# Mutating a minibinder against a Bradyrhizobium DUF5071 protein

The target is a DUF5071 domain-containing protein from an unclassified Bradyrhizobium.

Target sequence: MSERVTTKEQFFKLLLAAFPAQPEPARFFWREDRHDDDYEFRQDLLRLAGRQWTEIKIGDWTMVGRIGHTRELLEPATFLYYLPLLMLGAIDDPGYLDWALEAIVPLGRDRQPKSKWWMELLETISPDQIGILHDFLAFVRKNLLPVQETFVVTQEEVLTSEAEAFWDKLRASTTARTKR

Starting binder: MSRREKLEARLRELRSEWRDSIRRFRIVMRRIILDFRITGNEEFFKLASYLAIGRFIRESLYYIYRIGRIIRALQ

Predicted complex (target, then binder):
Amino acid sequence: MSERVTTKEQFFKLLLAAFPAQPEPARFFWREDRHDDDYEFRQDLLRLAGRQWTEIKIGDWTMVGRIGHTRELLEPATFLYYLPLLMLGAIDDPGYLDWALEAIVPLGRDRQPKSKWWMELLETISPDQIGILHDFLAFVRKNLLPVQETFVVTQEEVLTSEAEAFWDKLRASTTARTKR
Amino acid sequence: MSRREKLEARLRELRSEWRDSIRRFRIVMRRIILDFRITGNEEFFKLASYLAIGRFIRESLYYIYRIGRIIRALQ
Repeated sequence: MSERVTTKEQFFKLLLAAFPAQPEPARFFWREDRHDDDYEFRQDLLRLAGRQWTEIKIGDWTMVGRIGHTRELLEPATFLYYLPLLMLGAIDDPGYLDWALEAIVPLGRDRQPKSKWWMELLETISPDQIGILHDFLAFVRKNLLPVQETFVVTQEEVLTSEAEAFWDKLRASTTARTKR
Repeated sequence: MSRREKLEARLRELRSEWRDSIRRFRIVMRRIILDFRITGNEEFFKLASYLAIGRFIRESLYYIYRIGRIIRALQ
């Protein structure tokens, strides 16, 4: 298991390297989102616009709603630009951990990336950024999840397990396609 | 549907969601407390409680914010 991230300060340095604060995203809202009933969420999301992810608190995003349900209002590249604030924010305040974890997996019980938005996200995310997601999940499991001598399974444990499975499965699937 | 009717419907929806959040929090906390009474696992109790309470406070602040906006818009 990777142990390269042992402090929040070490994690922040890795985030800056994989998710540069500049240039800021050229396009903010998802060009194919046509839901007029979402305009209030779009107005609240404008609180992120024109600000670097290093200047924003995770609370500013969560005032719009559950991150996993509102992320697709953004261009995939724009969501990726702001993604480090979710990971860092959840480390700072684990009360946001469930929403940060939900934000990095597809919605739905099967966790399948079915939408055009998800396909574009997966084409856009870099190997370094995927590595950071693995580091985040390892940090969460080691430092933020309760130990196992219990009969209660937390929501955060379920989401962490689902996120681990999704990103590991994607890597395995990519390797299989290359060998064909 | 009129703007007032849409706002009133959204207000009812948000109140219902917040009630569900409170219900889930109560259930989760009862389970965490029962687990501690049975196992004595202090580390699990502290971390699981911290996560559950933090989540509930965050969700409640969200609902207070959104409900407040709608109430102001109705006036």

All structures and binding outcomes here are computed, and none has been tested experimentally.

## Variant 1

Problem: Binder Leu51, in helix 2, packs against target Pro94, Pro146 and Glu156. Does Leu51Trp compromise predicted recognition?

Solution: Yes, and the starting design remains the current lead. Tryptophan hydrogen-bonds to the target's Pro94 backbone and reaches Leu145 and Thr154, but binder Tyr50 and Tyr62 change partners. Its bulk may unsettle the helix's fit.

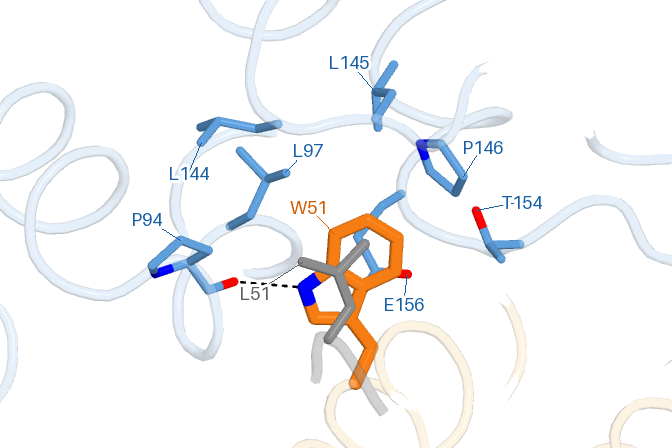
Leu51Trp, with the old side chain gray, the new one orange, and target residues including Pro94, Pro146 and Glu156 blue. Only one of the repeated predictions is pictured each time, with dashes for its possible hydrogen bonds; a bond that most other predictions lack is treated as absent in the text.

## Variant 2

Problem: Binder Arg58, in helix 2, rests against target Gly95 and Tyr96. Would Arg58Gly leave predicted binding unaffected?

Solution: No, it drops. Glycine makes no lasting contact, and the binder sits differently. Losing the long side chain probably removes a support, and glycine may also loosen the helix.

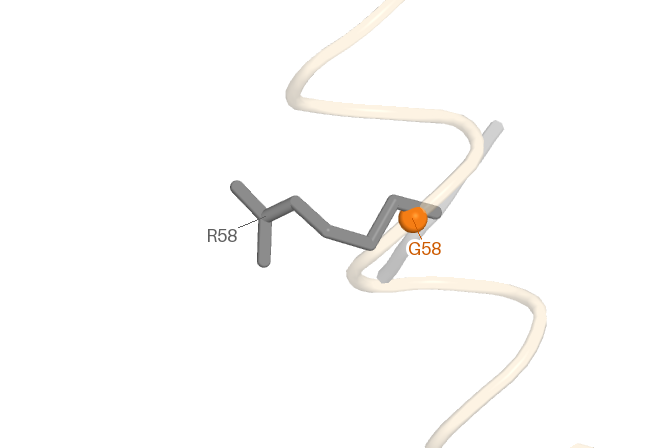
Arg58Gly, with the old binder overlaid on the new pose and no target residue near enough to draw.

## Variant 3

Problem: Binder Asp35, in helix 1, touches target loop residues Thr150, Phe151 and Val152, hydrogen-bonding to the Phe151 backbone. Leu51 meets target Pro94, Pro146 and Glu156. Do Asp35Glu and Leu51Ile weaken the modeled hold?

Solution: Yes, it weakens. Glu35 hydrogen-bonds to target Glu149 and Thr150 instead, Ile51 loses target Pro146, and binder Ile38 and Phe44 give up loop contacts. Poorer packing may outweigh the new bonds, though either mutation could be responsible.

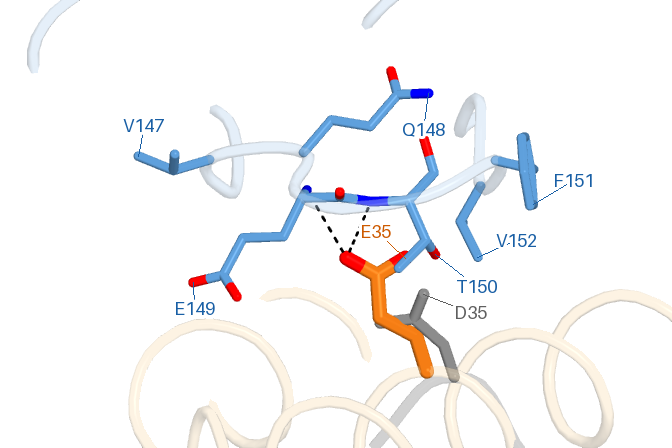
Asp35Glu beside target Glu149, Thr150, Phe151 and Val152.

## Variant 4

Problem: Binder Asp35 lies against the target loop from Thr150 to Val152. Would Asp35Asn alone make predicted binding worse or better?

Solution: Better, and this becomes the current lead. Asparagine packs against target Glu149, Phe151 and Val152 without the backbone hydrogen bond. A neutral side chain of similar size plausibly sits more comfortably beside acidic Glu149.

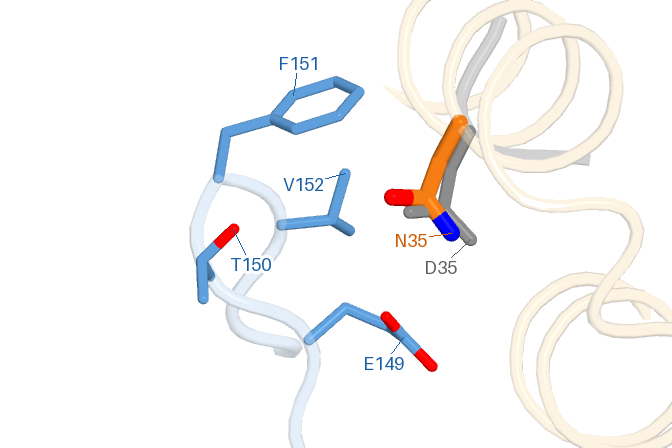
Asp35Asn beside target Glu149, Thr150, Phe151 and Val152.

## Variant 5

Problem: In binder helix 2, Ala48 grazes target Pro146 and Thr154, while Glu59 sits near the like-charged target Asp98. Would Ala48Tyr with Glu59Tyr be expected to outcompete the current lead?

Solution: No, it is predicted to lose badly. No reliable binding arrangement emerges. One or both rings may be too bulky, but there are no dependable contacts to check.

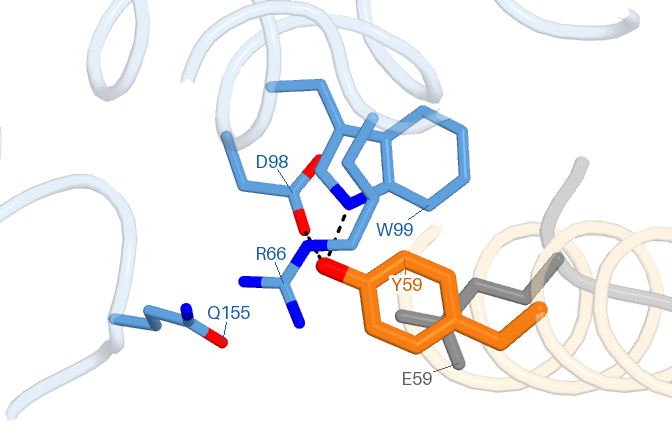
Glu59Tyr near target Asp98, Trp99 and Gln155.

## Variant 6

Problem: With Asn35 in place, binder Leu51 touches target Pro94 and Glu156. If we introduce Leu51Trp here, does predicted binding go down?

Solution: Yes, sharply. The binder cannot be placed with confidence, again suggesting that tryptophan is too large for this position.

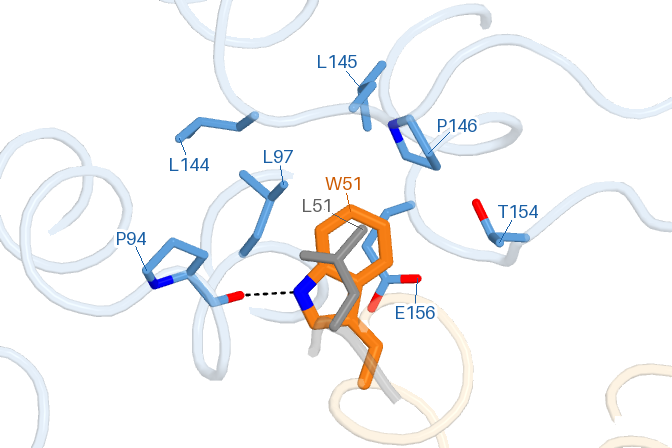
Leu51Trp among target Pro94, Leu145, Pro146 and Glu156.

## Variant 7

Problem: Binder Glu59 still faces the negative charge of target Asp98. Does Glu59Lys compromise predicted recognition?

Solution: No, recognition improves, and this becomes the current lead. Lysine forms a salt bridge with target Asp98 and packs against Trp99, while binder Arg66 gains a hydrogen bond to the target's Met63 backbone. Replacing repulsion with attraction is the likely benefit.

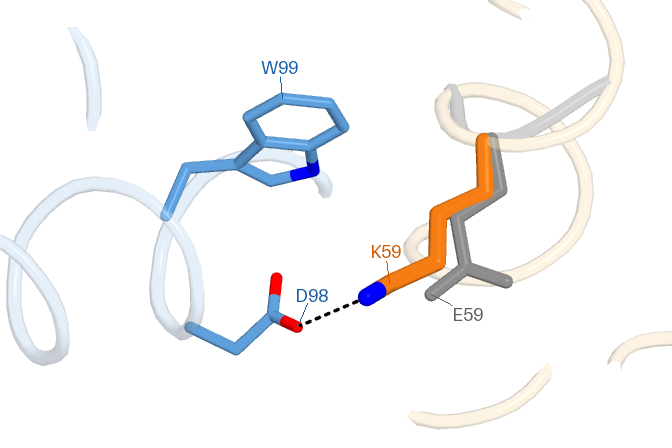
Glu59Lys beside target Asp98 and Trp99.

## Variant 8

Problem: Binder Arg58 now forms a salt bridge with target Asp93 and packs against Gly95 and Tyr96. Would Arg58Gly leave predicted binding unaffected in this setting?

Solution: No, it falls steeply, and the binder's placement becomes uncertain. Glycine offers neither charge nor side-chain packing, which probably explains the loss.

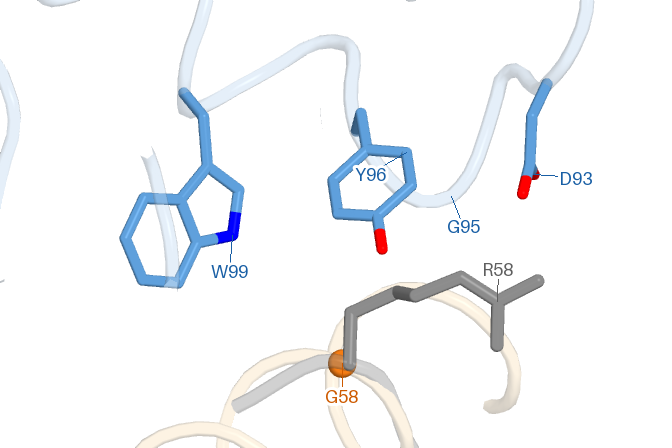
Arg58Gly overlaid on the earlier pose, near target Asp93, Gly95, Tyr96 and Trp99.

## Variant 9

Problem: In binder helix 2, Arg55 pairs with target Glu156 and touches Asp98 and Gln155. Tyr62 covers target Met63, Gly65 and Trp99. Do Arg55His and Tyr62Asn reduce the modeled hold?

Solution: Yes, greatly, leaving no trustworthy arrangement. Histidine is shorter and mostly neutral, and asparagine lacks a ring. Either the salt bridge or the aromatic packing could be the decisive loss.

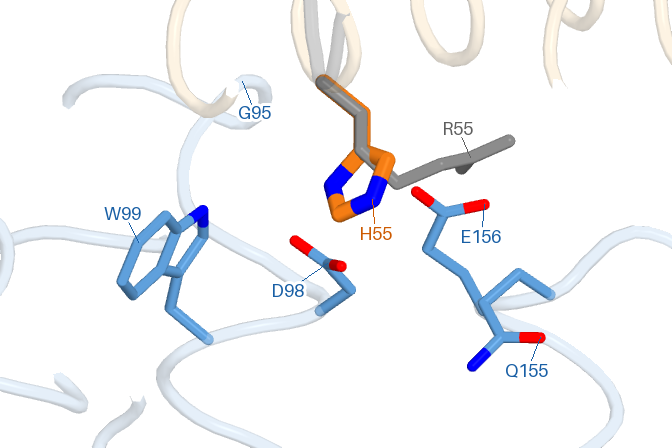
Arg55His overlaid on the earlier pose, near target Asp98, Gln155 and Glu156.

## Variant 10

Problem: Binder Leu51 touches target Glu156. Farther along helix 2, Tyr65 hydrogen-bonds to target Arg47 and packs against Met63. Would Leu51Lys with Tyr65Asn make predicted binding worse or better?

Solution: Far worse, with no dependable placement. Lysine might seem suited to target Glu156, but the surrounding prolines and leucines are nonpolar. Losing the ring at binder position 65 could equally be responsible.

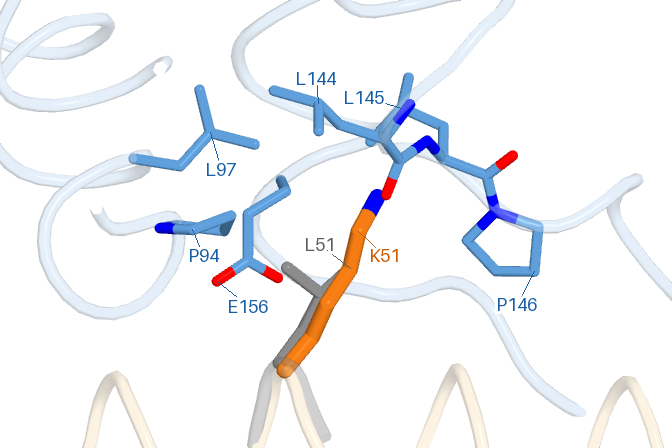
Leu51Lys overlaid on the earlier pose, near target Pro94, Leu97, Pro146 and Glu156.

## Variant 11

Problem: In binder helix 2, Leu47 touches target Pro146. Arg66 forms salt bridges with target Glu40 and Asp44 and hydrogen-bonds to the Met63 backbone. Would Leu47Thr with Arg66Lys be expected to outcompete the current lead?

Solution: Yes, plausibly, and both mutations carry forward. Thr47 keeps target Pro146. Lys66 keeps target Asp44, gives up Glu40, and engages Val64 through packing and a backbone hydrogen bond. Binder Lys59 loses its salt bridge. These exchanges do not clearly explain the gain or single out either mutation.

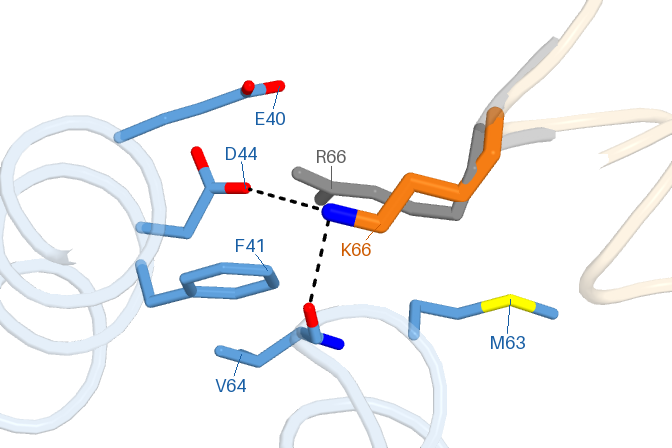
Arg66Lys near target Glu40, Asp44, Met63 and Val64.

## Variant 12

Problem: Binder Ile53, in helix 2, has no lasting target contact, and Tyr65 now touches only target Met63. If we introduce Ile53Thr and Tyr65Phe, does predicted binding go down?

Solution: No, it holds about steady, and the current lead stays. Thr53 remains out of contact, and Phe65 keeps target Met63. The hydroxyl at position 65 appears dispensable here.

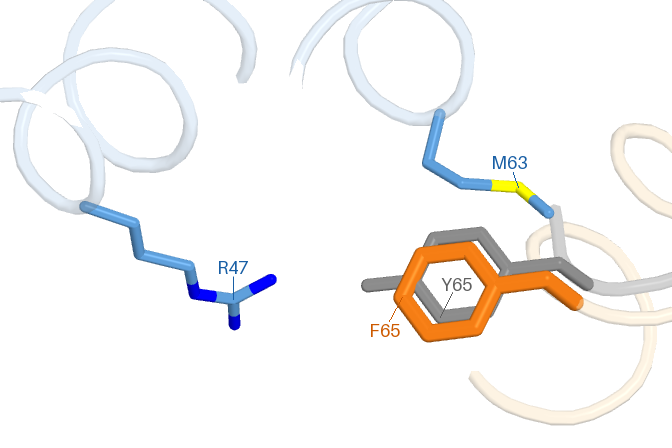
Tyr65Phe beside target Arg47 and Met63.

## Variant 13

Problem: Binder Ile38, in helix 1, packs against target Phe151, and Leu51 touches target Glu156. Do Ile38Val and Leu51Trp compromise predicted recognition?

Solution: Yes, severely. The shorter Val38 loses target Phe151. Trp51 adds target Pro94, but binder Asn35, Thr47 and Tyr50 each lose packing. Crowding by tryptophan would fit the earlier variants, although valine may contribute.

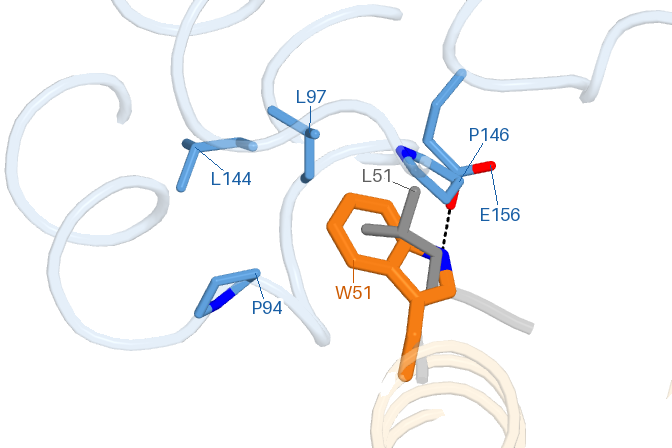
Leu51Trp near target Pro94, Leu97, Pro146 and Glu156.

## Variant 14

Problem: Binder Arg55 pairs with target Glu156 and touches Asp98 and Gln155. Arg69, late in helix 2, pairs with target Asp44. Would Arg55Lys with Arg69Met leave predicted binding unaffected?

Solution: No, it drops substantially. Lys55 keeps its salt bridge but loses target Gln155, while uncharged Met69 only brushes target Asp44. The missing charge pair is a likely cause, though neither mutation is tested alone.

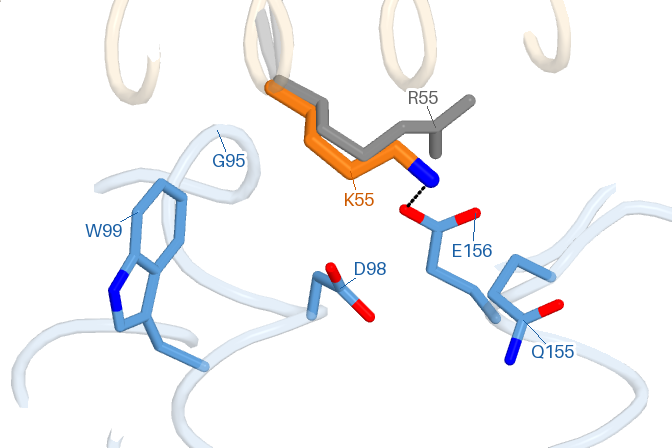
Arg55Lys near target Asp98, Gln155 and Glu156.

## Variant 15

Problem: Binder Tyr62 packs against target Met63 and Gly65, and Arg69 pairs with target Asp44. Do Tyr62Ala and Arg69Glu reduce the modeled hold?

Solution: Yes, by a wide margin. Ala62 scarcely reaches the target, Glu69 brings negative charge beside target Asp44, and binder Lys66 loses its backbone hydrogen bond. Lost packing and repulsion may both contribute.

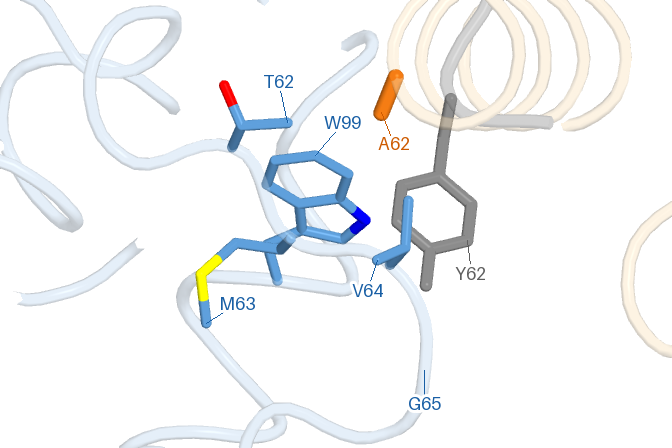
Tyr62Ala near target Thr62, Met63, Val64, Gly65 and Trp99.

## Variant 16

Problem: Binder Tyr62 still rests on target Met63 and Gly65, with Arg69 paired to target Asp44. Would Tyr62Trp with Arg69Ser make predicted binding worse or better?

Solution: Much worse, and no convincing complex emerges. Serine cannot form the salt bridge, and tryptophan may overfill its site, but their effects cannot be separated.

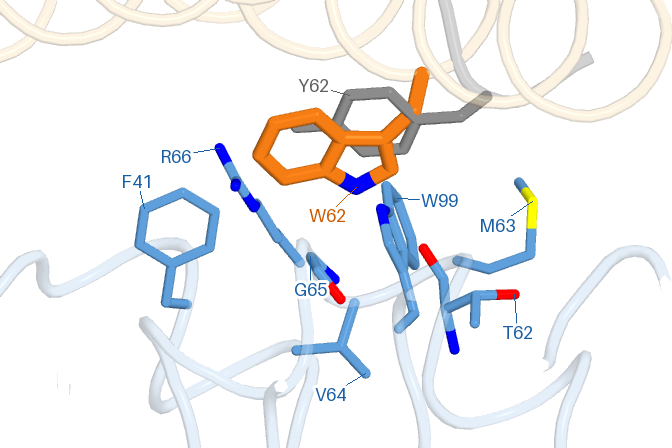
Tyr62Trp near target Phe41, Met63, Gly65 and Trp99.

## The resulting design

The best design is variant 11, carrying Asp35Asn, Leu47Thr, Glu59Lys and Arg66Lys. It is predicted to bind far better than the starting binder, with a confidently modeled interface.

Final binder: MSRREKLEARLRELRSEWRDSIRRFRIVMRRIILNFRITGNEEFFKTASYLAIGRFIRKSLYYIYKIGRIIRALQ

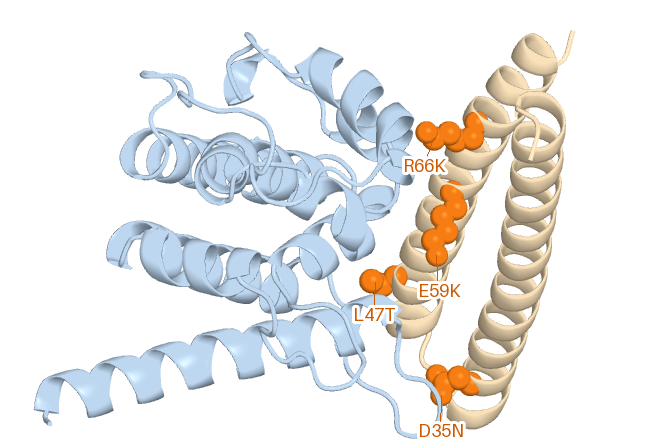
The final complex, with the target pale blue, the binder pale orange and the mutated side chains as orange spheres.

## What this target wants

The predictions favor positive charge along binder helix 2, facing the target's acidic residues. In the final model, Arg55 pairs with target Glu156, Arg58 with Asp98, and Lys66 and Arg69 with Asp44, while binder Arg10 in helix 1 meets target Glu40. Lysine is favored over glutamate at binder position 59, even though its salt bridge does not persist.

They also favor closely fitted packing: binder Tyr62 and either tyrosine or phenylalanine at 65 against target Met63, Tyr50 against Pro94, and leucine at 51. Neutral Asn35, Ile38, Phe44 and Thr47 line the target loop from Pro146 to Val152.

The clearest things to avoid in the binder are tryptophan at 51, glycine at 58, and negative charge at 35 or 59. Replacing Arg55, Tyr62 or Arg69 also looks risky, though that evidence comes only from paired mutations.